The target is a gamma-butyrobetaine hydroxylase-like N-terminal domain-containing protein from Chloroflexota.

Target sequence: MEQVILPDAINLEDDAVAILWEDAHRSPFPHRYLRLACPCANCVDEMSGKRTLDPDTVPREVKALDQMAVGKYGVQFLWSDAHYTGIYTYKVLRAACPCIICGEARASAKNSNGGSGSESGGG

Starting nanobody, numbered sequentially along its chain: QVQLVESGGALVQPGGSLRLSCAASGFTSDNYVMRWYRQAPGKEREWVAGIWSINDRTSYEDSVEGRFTISRDDARNTVYLQMNSLKPEDTAVYYCTKLDVPEGGRRYETYWGQGTQVTVSS

All structures and binding outcomes here are computed predictions, and none comes from a laboratory measurement.

Q: With the starting nanobody as the baseline, what do Trp52→His and Arg57→Trp do in CDR2?

A: The variant ranks far lower. In the baseline, Trp52 hydrogen-bonds to target Asp66 and lies across the strand residues Asp66, Gln67, Met68, Gln76, Phe77 and Leu78. Binder Arg57 rests on target Met68 and hydrogen-bonds to Gln76 and the Ala69 backbone. Histidine probably covers too little surface, and tryptophan may not reproduce arginine's bonds, but the variant cannot be placed reliably and the two effects cannot be separated.

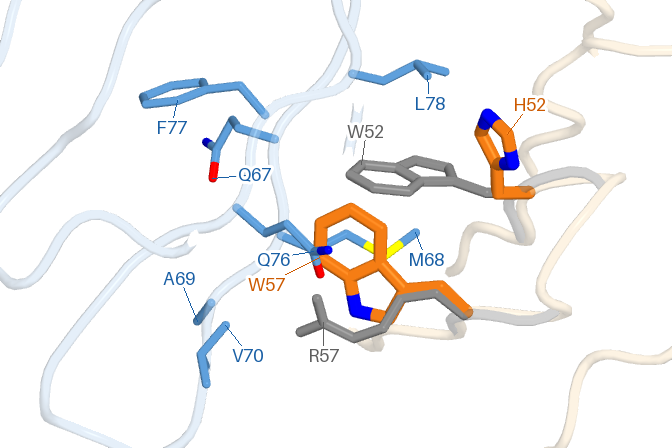
Trp52→His and Arg57→Trp are laid onto the baseline pose, with old side chains gray, new ones orange and target residues, including Met68, Gln76 and Leu78, blue. The close-ups each come from a single predicted structure, whose polar contacts are dashed; the text counts only contacts that most of the models share.

Q: How does the CDR2 pair Gly50→Arg and Trp52→Met fare?

A: Computed binding goes down sharply, leaving no dependable model of the complex. Binder Gly50 only grazes target Met68, so a long, charged arginine may crowd that spot. Methionine at 52 stays hydrophobic but lacks both the flat ring and the hydrogen-bond donor of tryptophan. Either mutation could be responsible.

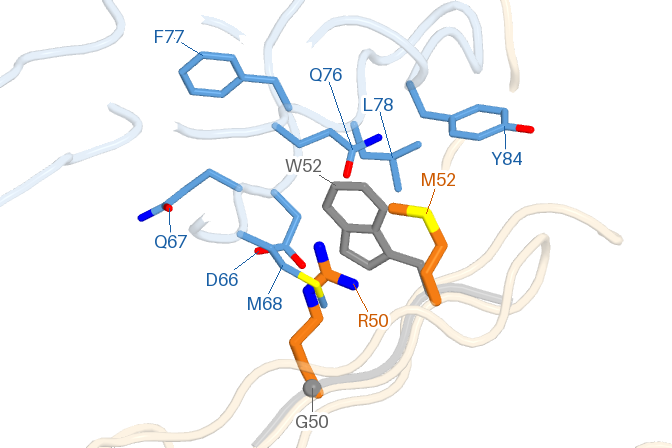
Gly50→Arg and Trp52→Met are overlaid on the baseline pose near target Asp66, Met68 and Leu78.

Q: What happens with Trp52→Tyr alone?

A: It is predicted to destabilize the complex greatly, and the binder's position becomes uncertain. This isolates position 52 and suggests that being aromatic is not enough. Tyrosine's smaller ring and differently placed donor probably cannot cover the target strands and bond to Asp66 at the same time.

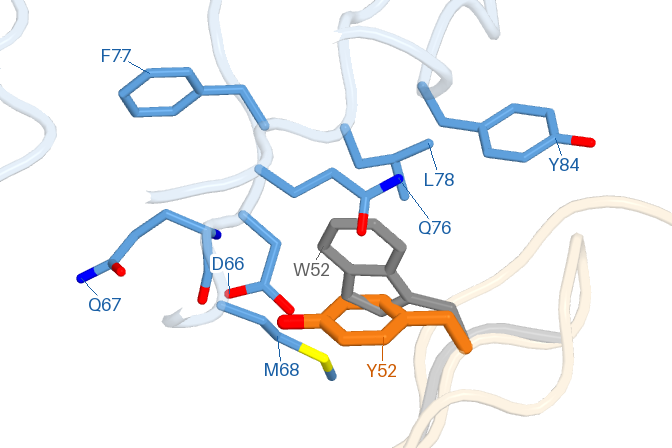
Trp52→Tyr is set on the baseline pose among target Asp66, Gln67, Met68 and Leu78.

Q: Where does Val33→Tyr, in CDR1, rank?

A: It falls far below the baseline. The compact valine sits against target Asp66, which also forms a salt bridge with binder Arg35 and the hydrogen bond with Trp52. No trustworthy pose emerges, but a bulky ring could plausibly disturb this cluster.

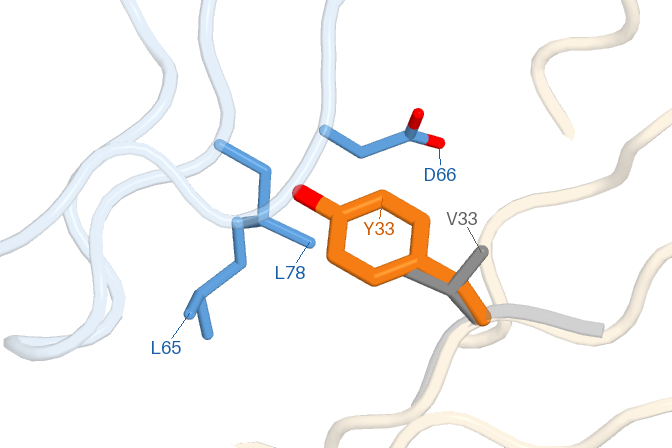
Val33→Tyr is superimposed on the baseline pose beside target Leu65, Asp66 and Leu78.

Q: What follows from Ile54→Pro in CDR2 with Gly105→Ile in CDR3?

A: The variant comes out behind in the prediction, with no settled placement. Binder Ile54 leans on target Tyr84, while Gly105 has no lasting contact with the target. Proline may sacrifice that packing, and both mutations restrict the shapes a loop backbone can adopt, so the cause stays open.

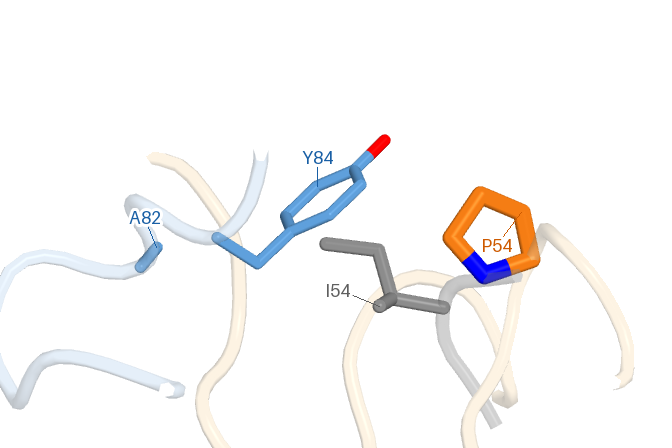
Ile54→Pro is shown with target Ala82 and Tyr84.

Q: How does Trp52→Val do alongside Pro102→Ala in CDR3?

A: The pair ranks far lower and yields no reliable complex. Valine is much too short to replace tryptophan across the target strands, and its side chain cannot hydrogen-bond. That is the likelier explanation, since binder Pro102 makes no consistent target contact, although it may help shape its loop.

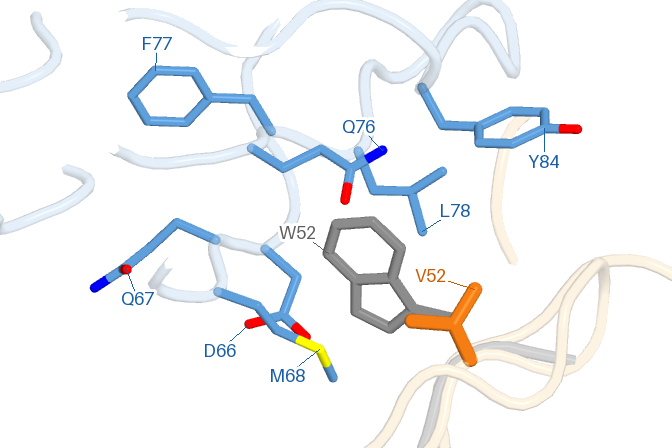
Trp52→Val is placed on the baseline pose facing target Asp66, Met68, Gln76 and Leu78.

Q: What is the effect of Ile54→Phe and Arg57→Asp in CDR2?

A: Computed binding goes up, and this variant becomes the baseline. Phe54 keeps the contact with target Tyr84 and also reaches Leu78. Asp57 still rests on target Met68 but gives up arginine's hydrogen bonds to Ala69 and Gln76. Broader hydrophobic packing may outweigh those bonds, though the mutations arrive together and neither can take the credit alone.

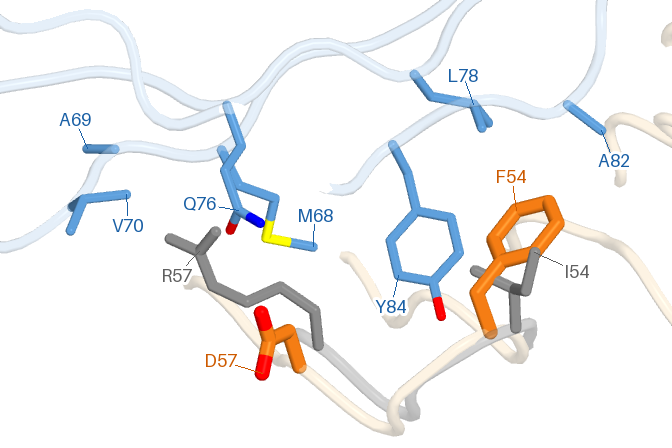
Ile54→Phe and Arg57→Asp appear with target Met68, Ala69, Gln76, Leu78 and Tyr84.

Q: How does Val101→Thr, in CDR3, compare with this baseline?

A: It comes out far behind, and its binding geometry is unresolved. Val101 nestles against target Leu65, Ser80 and Ala82. Threonine has nearly the same shape but exchanges a methyl group for a hydroxyl, so the loss probably reflects the cost of putting a polar group into a largely nonpolar contact.

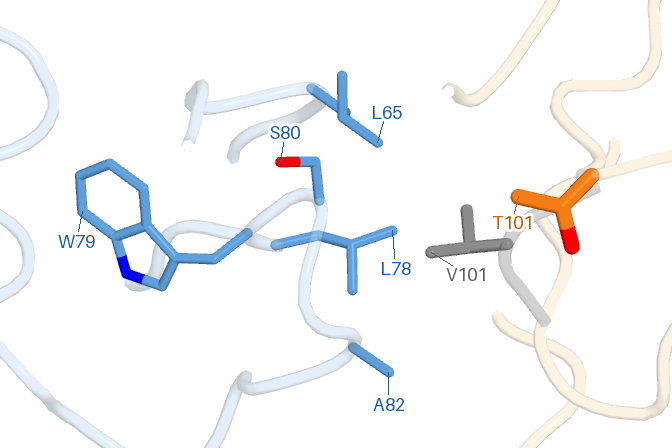
Val101→Thr is overlaid on the baseline pose near target Leu65, Ser80 and Ala82.

Q: What does Val33→Arg do in CDR1?

A: It is predicted to destabilize the complex. In this baseline, Val33 only brushes target Asp66 and Leu78, whereas arginine presses against Asp66 and forms a salt bridge with it. However, binder Arg35 loses its hydrogen bond to the backbone of target Leu65. Asp66 already has Arg35 as a charged partner, and a second arginine may disturb more than it adds.

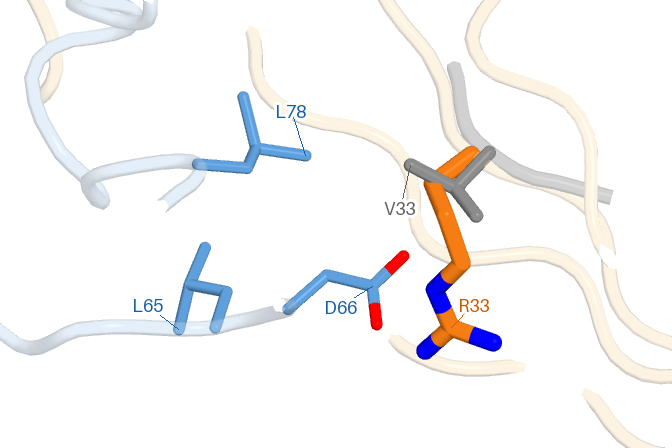
Val33→Arg is drawn beside target Leu65, Asp66 and Leu78.

Q: Where does Phe54→Pro leave the design?

A: The variant ranks far lower, without a credible pose. Proline removes the ring that spans target Leu78 and Tyr84, and it may also bend CDR2. Unlike the earlier paired variant, this one shows that proline at 54 can lower computed binding by itself.

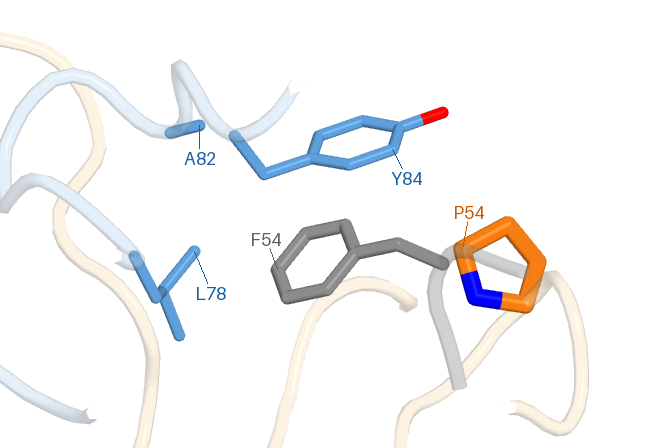
Phe54→Pro is laid onto the baseline pose next to target Leu78, Ala82 and Tyr84.

Q: What comes of Asn55→Gly with Asp57→Arg in CDR2?

A: Computed binding goes down. Arg57 keeps the contact with target Met68 and regains its hydrogen bonds to Gln76 and the Ala69 backbone. Meanwhile, Gly55 loses asparagine's faint contact with target Tyr84, and binder Trp52 no longer meets target Phe77. Glycine may loosen the loop, or arginine may shift it. Either way, the restored hydrogen bonds are not enough to lift this pair.

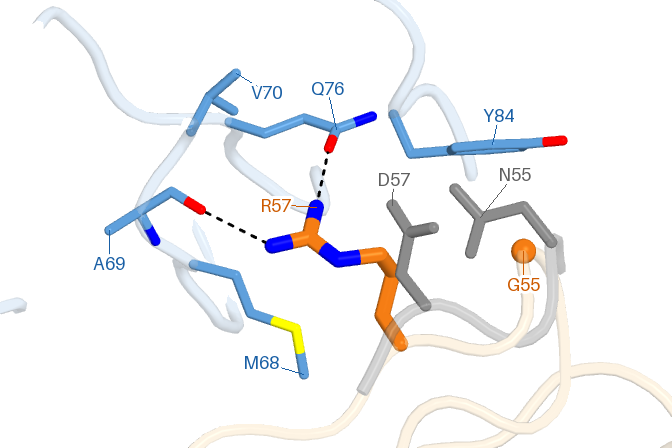
Asn55→Gly and Asp57→Arg are shown with target Met68, Ala69, Gln76 and Tyr84.

Q: How do Trp52→Val in CDR2 and Tyr108→Gln in CDR3 perform together?

A: They are predicted to destabilize the complex severely, and no clear binding arrangement remains. The binder loses both the tryptophan covering the target strands and the tyrosine lying against target Leu65 and Ser80. Given the other variants at 52, valine could account for the drop, so this says little about glutamine at 108.

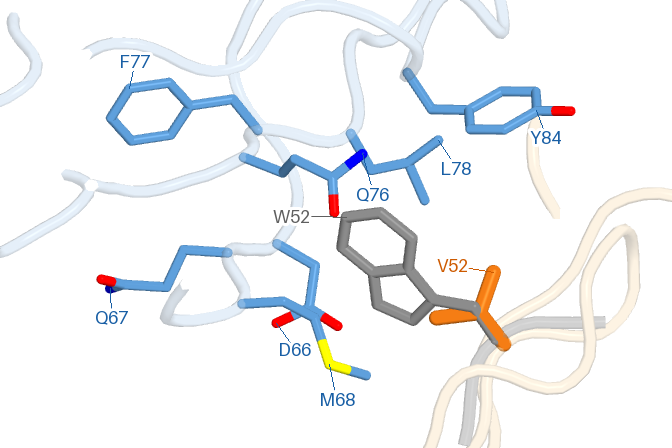
Trp52→Val is superimposed on the baseline pose by target Asp66, Met68, Phe77 and Leu78.

Q: What is predicted for Phe54→Tyr?

A: Computed binding drops steeply. The only addition is a hydroxyl at the tip of the ring that contacts target Leu78 and Tyr84. It may clash or be buried without a partner, but the variant's pose is too uncertain to tell.

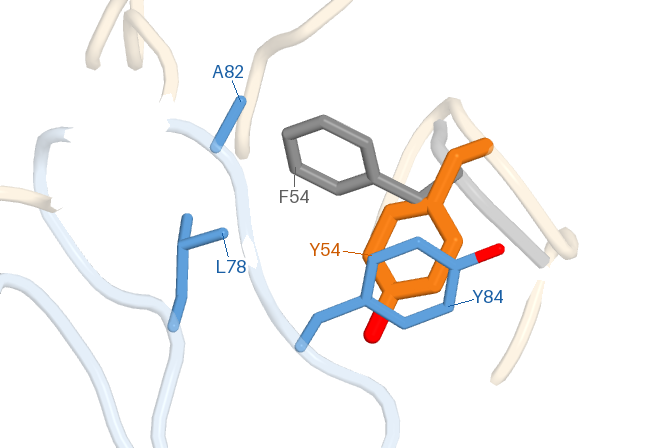
Phe54→Tyr is set on the baseline pose with target Leu78, Ala82 and Tyr84.

Q: How does the CDR2 combination Thr58→Met and Ser59→Tyr rank?

A: It lands far below the baseline and cannot be positioned with confidence. Binder Ser59 sits against target Met68, which Thr58 only skims. Both replacements are larger and may overcrowd the space around that methionine, though their separate effects are unknown.

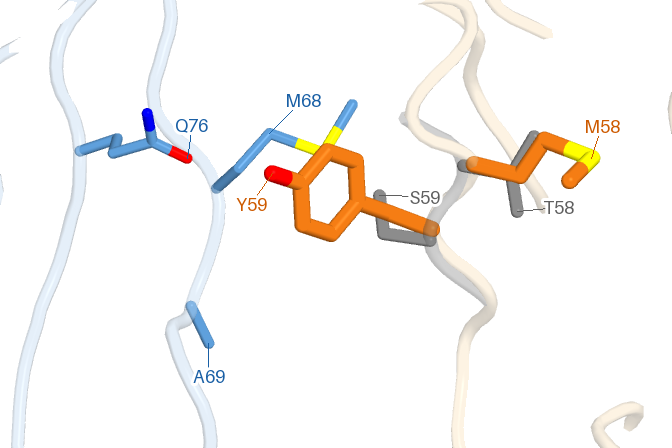
Thr58→Met and Ser59→Tyr are overlaid on the baseline pose near target Met68, Ala69 and Gln76.

Q: What does Tyr108→Trp do in CDR3?

A: The variant comes out far behind in the prediction. Tyr108 lies against target Leu65 and Ser80, a surface it shares with binder Val101. The wider tryptophan may not fit there, although no reliable structure is available to confirm it.

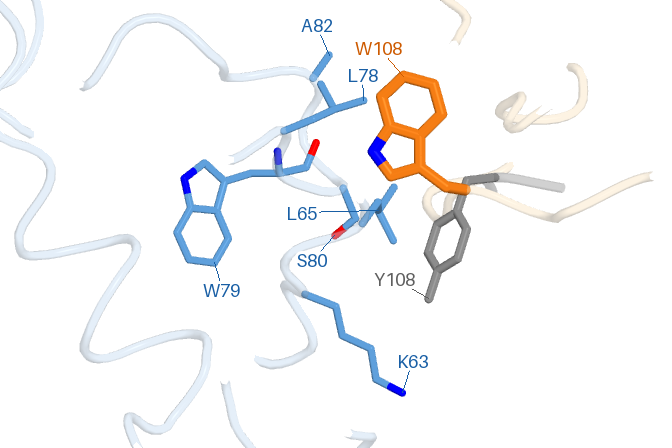
Tyr108→Trp is placed on the baseline pose beside target Lys63, Leu65 and Ser80.

Q: How does Phe54→Leu fare?

A: It ranks far lower, with no well-defined placement. Leucine is hydrophobic but may lack the reach and flat face needed to span target Leu78 and Tyr84. Since isoleucine supports a pose in the starting design, albeit alongside Arg57, exact shape and context seem to matter more than hydrophobicity alone.

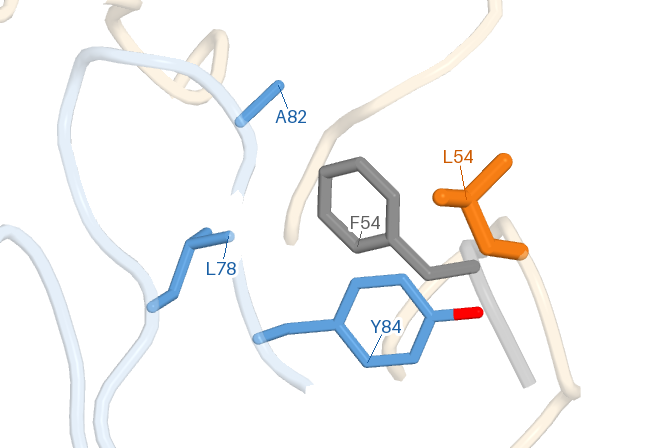
Phe54→Leu is laid onto the baseline pose facing target Leu78, Ala82 and Tyr84.

Q: What happens with Asn31→Ile in CDR1?

A: It is predicted to stabilize the complex greatly, and the variant becomes the baseline. Asn31 has no persistent target contact, whereas isoleucine settles against the target's loop residues Ala82 and Tyr84. The gain belongs to this single mutation, probably because it extends the hydrophobic patch that binder Phe54 and Val101 already form against those residues.

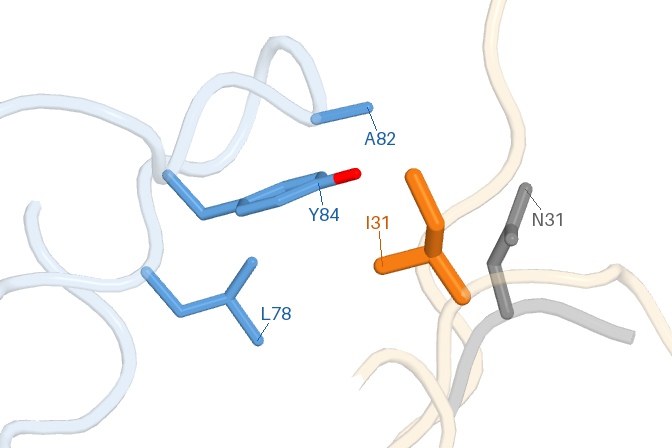
Asn31→Ile is shown with target Leu78, Ala82 and Tyr84.

The best design overall carries Asn31→Ile, Ile54→Phe and Arg57→Asp. It ranks far higher than the starting nanobody, and its interface is predicted with moderate confidence.

Final sequence: QVQLVESGGALVQPGGSLRLSCAASGFTSDIYVMRWYRQAPGKEREWVAGIWSFNDDTSYEDSVEGRFTISRDDARNTVYLQMNSLKPEDTAVYYCTKLDVPEGGRRYETYWGQGTQVTVSS

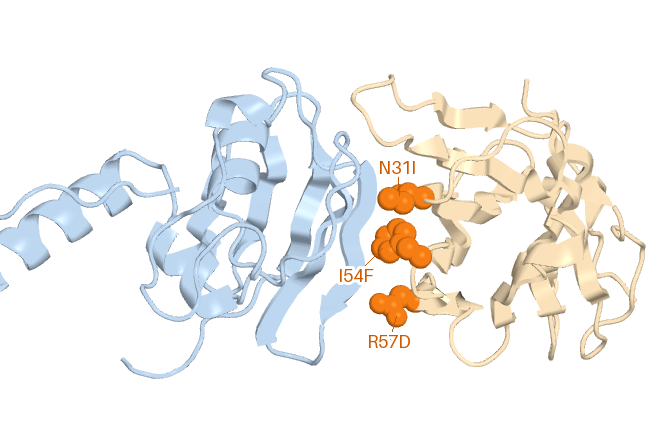
The whole final complex is shown with the target pale blue, the binder pale orange and the side chains that differ from the start as orange spheres.

Against this target, the predictions favor a binder that covers the strands with tryptophan at position 52, combining a broad ring with a hydrogen bond to target Asp66. Every variant that replaces it ranks far lower. Nearby, a compact valine at 33 is preferred to tyrosine or arginine. Binder Arg35, which is never varied, supplies the salt bridge to Asp66 and a hydrogen bond to the target's Leu65 backbone.

Around target Leu78, Ala82 and Tyr84, the predictions favor closely fitted nonpolar side chains: isoleucine at 31, phenylalanine at 54 and valine at 101. Binder Tyr108 covers target Leu65 and Ser80, while the untested Leu99 and Glu103 touch target Leu65 and Ala82, respectively. The binder's short Asp57 and Ser59 meet target Met68, though neither is tested alone.

The changes to avoid, as far as the predictions go, are hydroxyl groups at 54 or 101, proline or leucine at 54, and added bulk at 33, at 108, or at 58 and 59 together. Even conservative substitutions can cost much computed binding here, and an extra salt bridge or hydrogen bond need not help when existing contacts are lost along the way.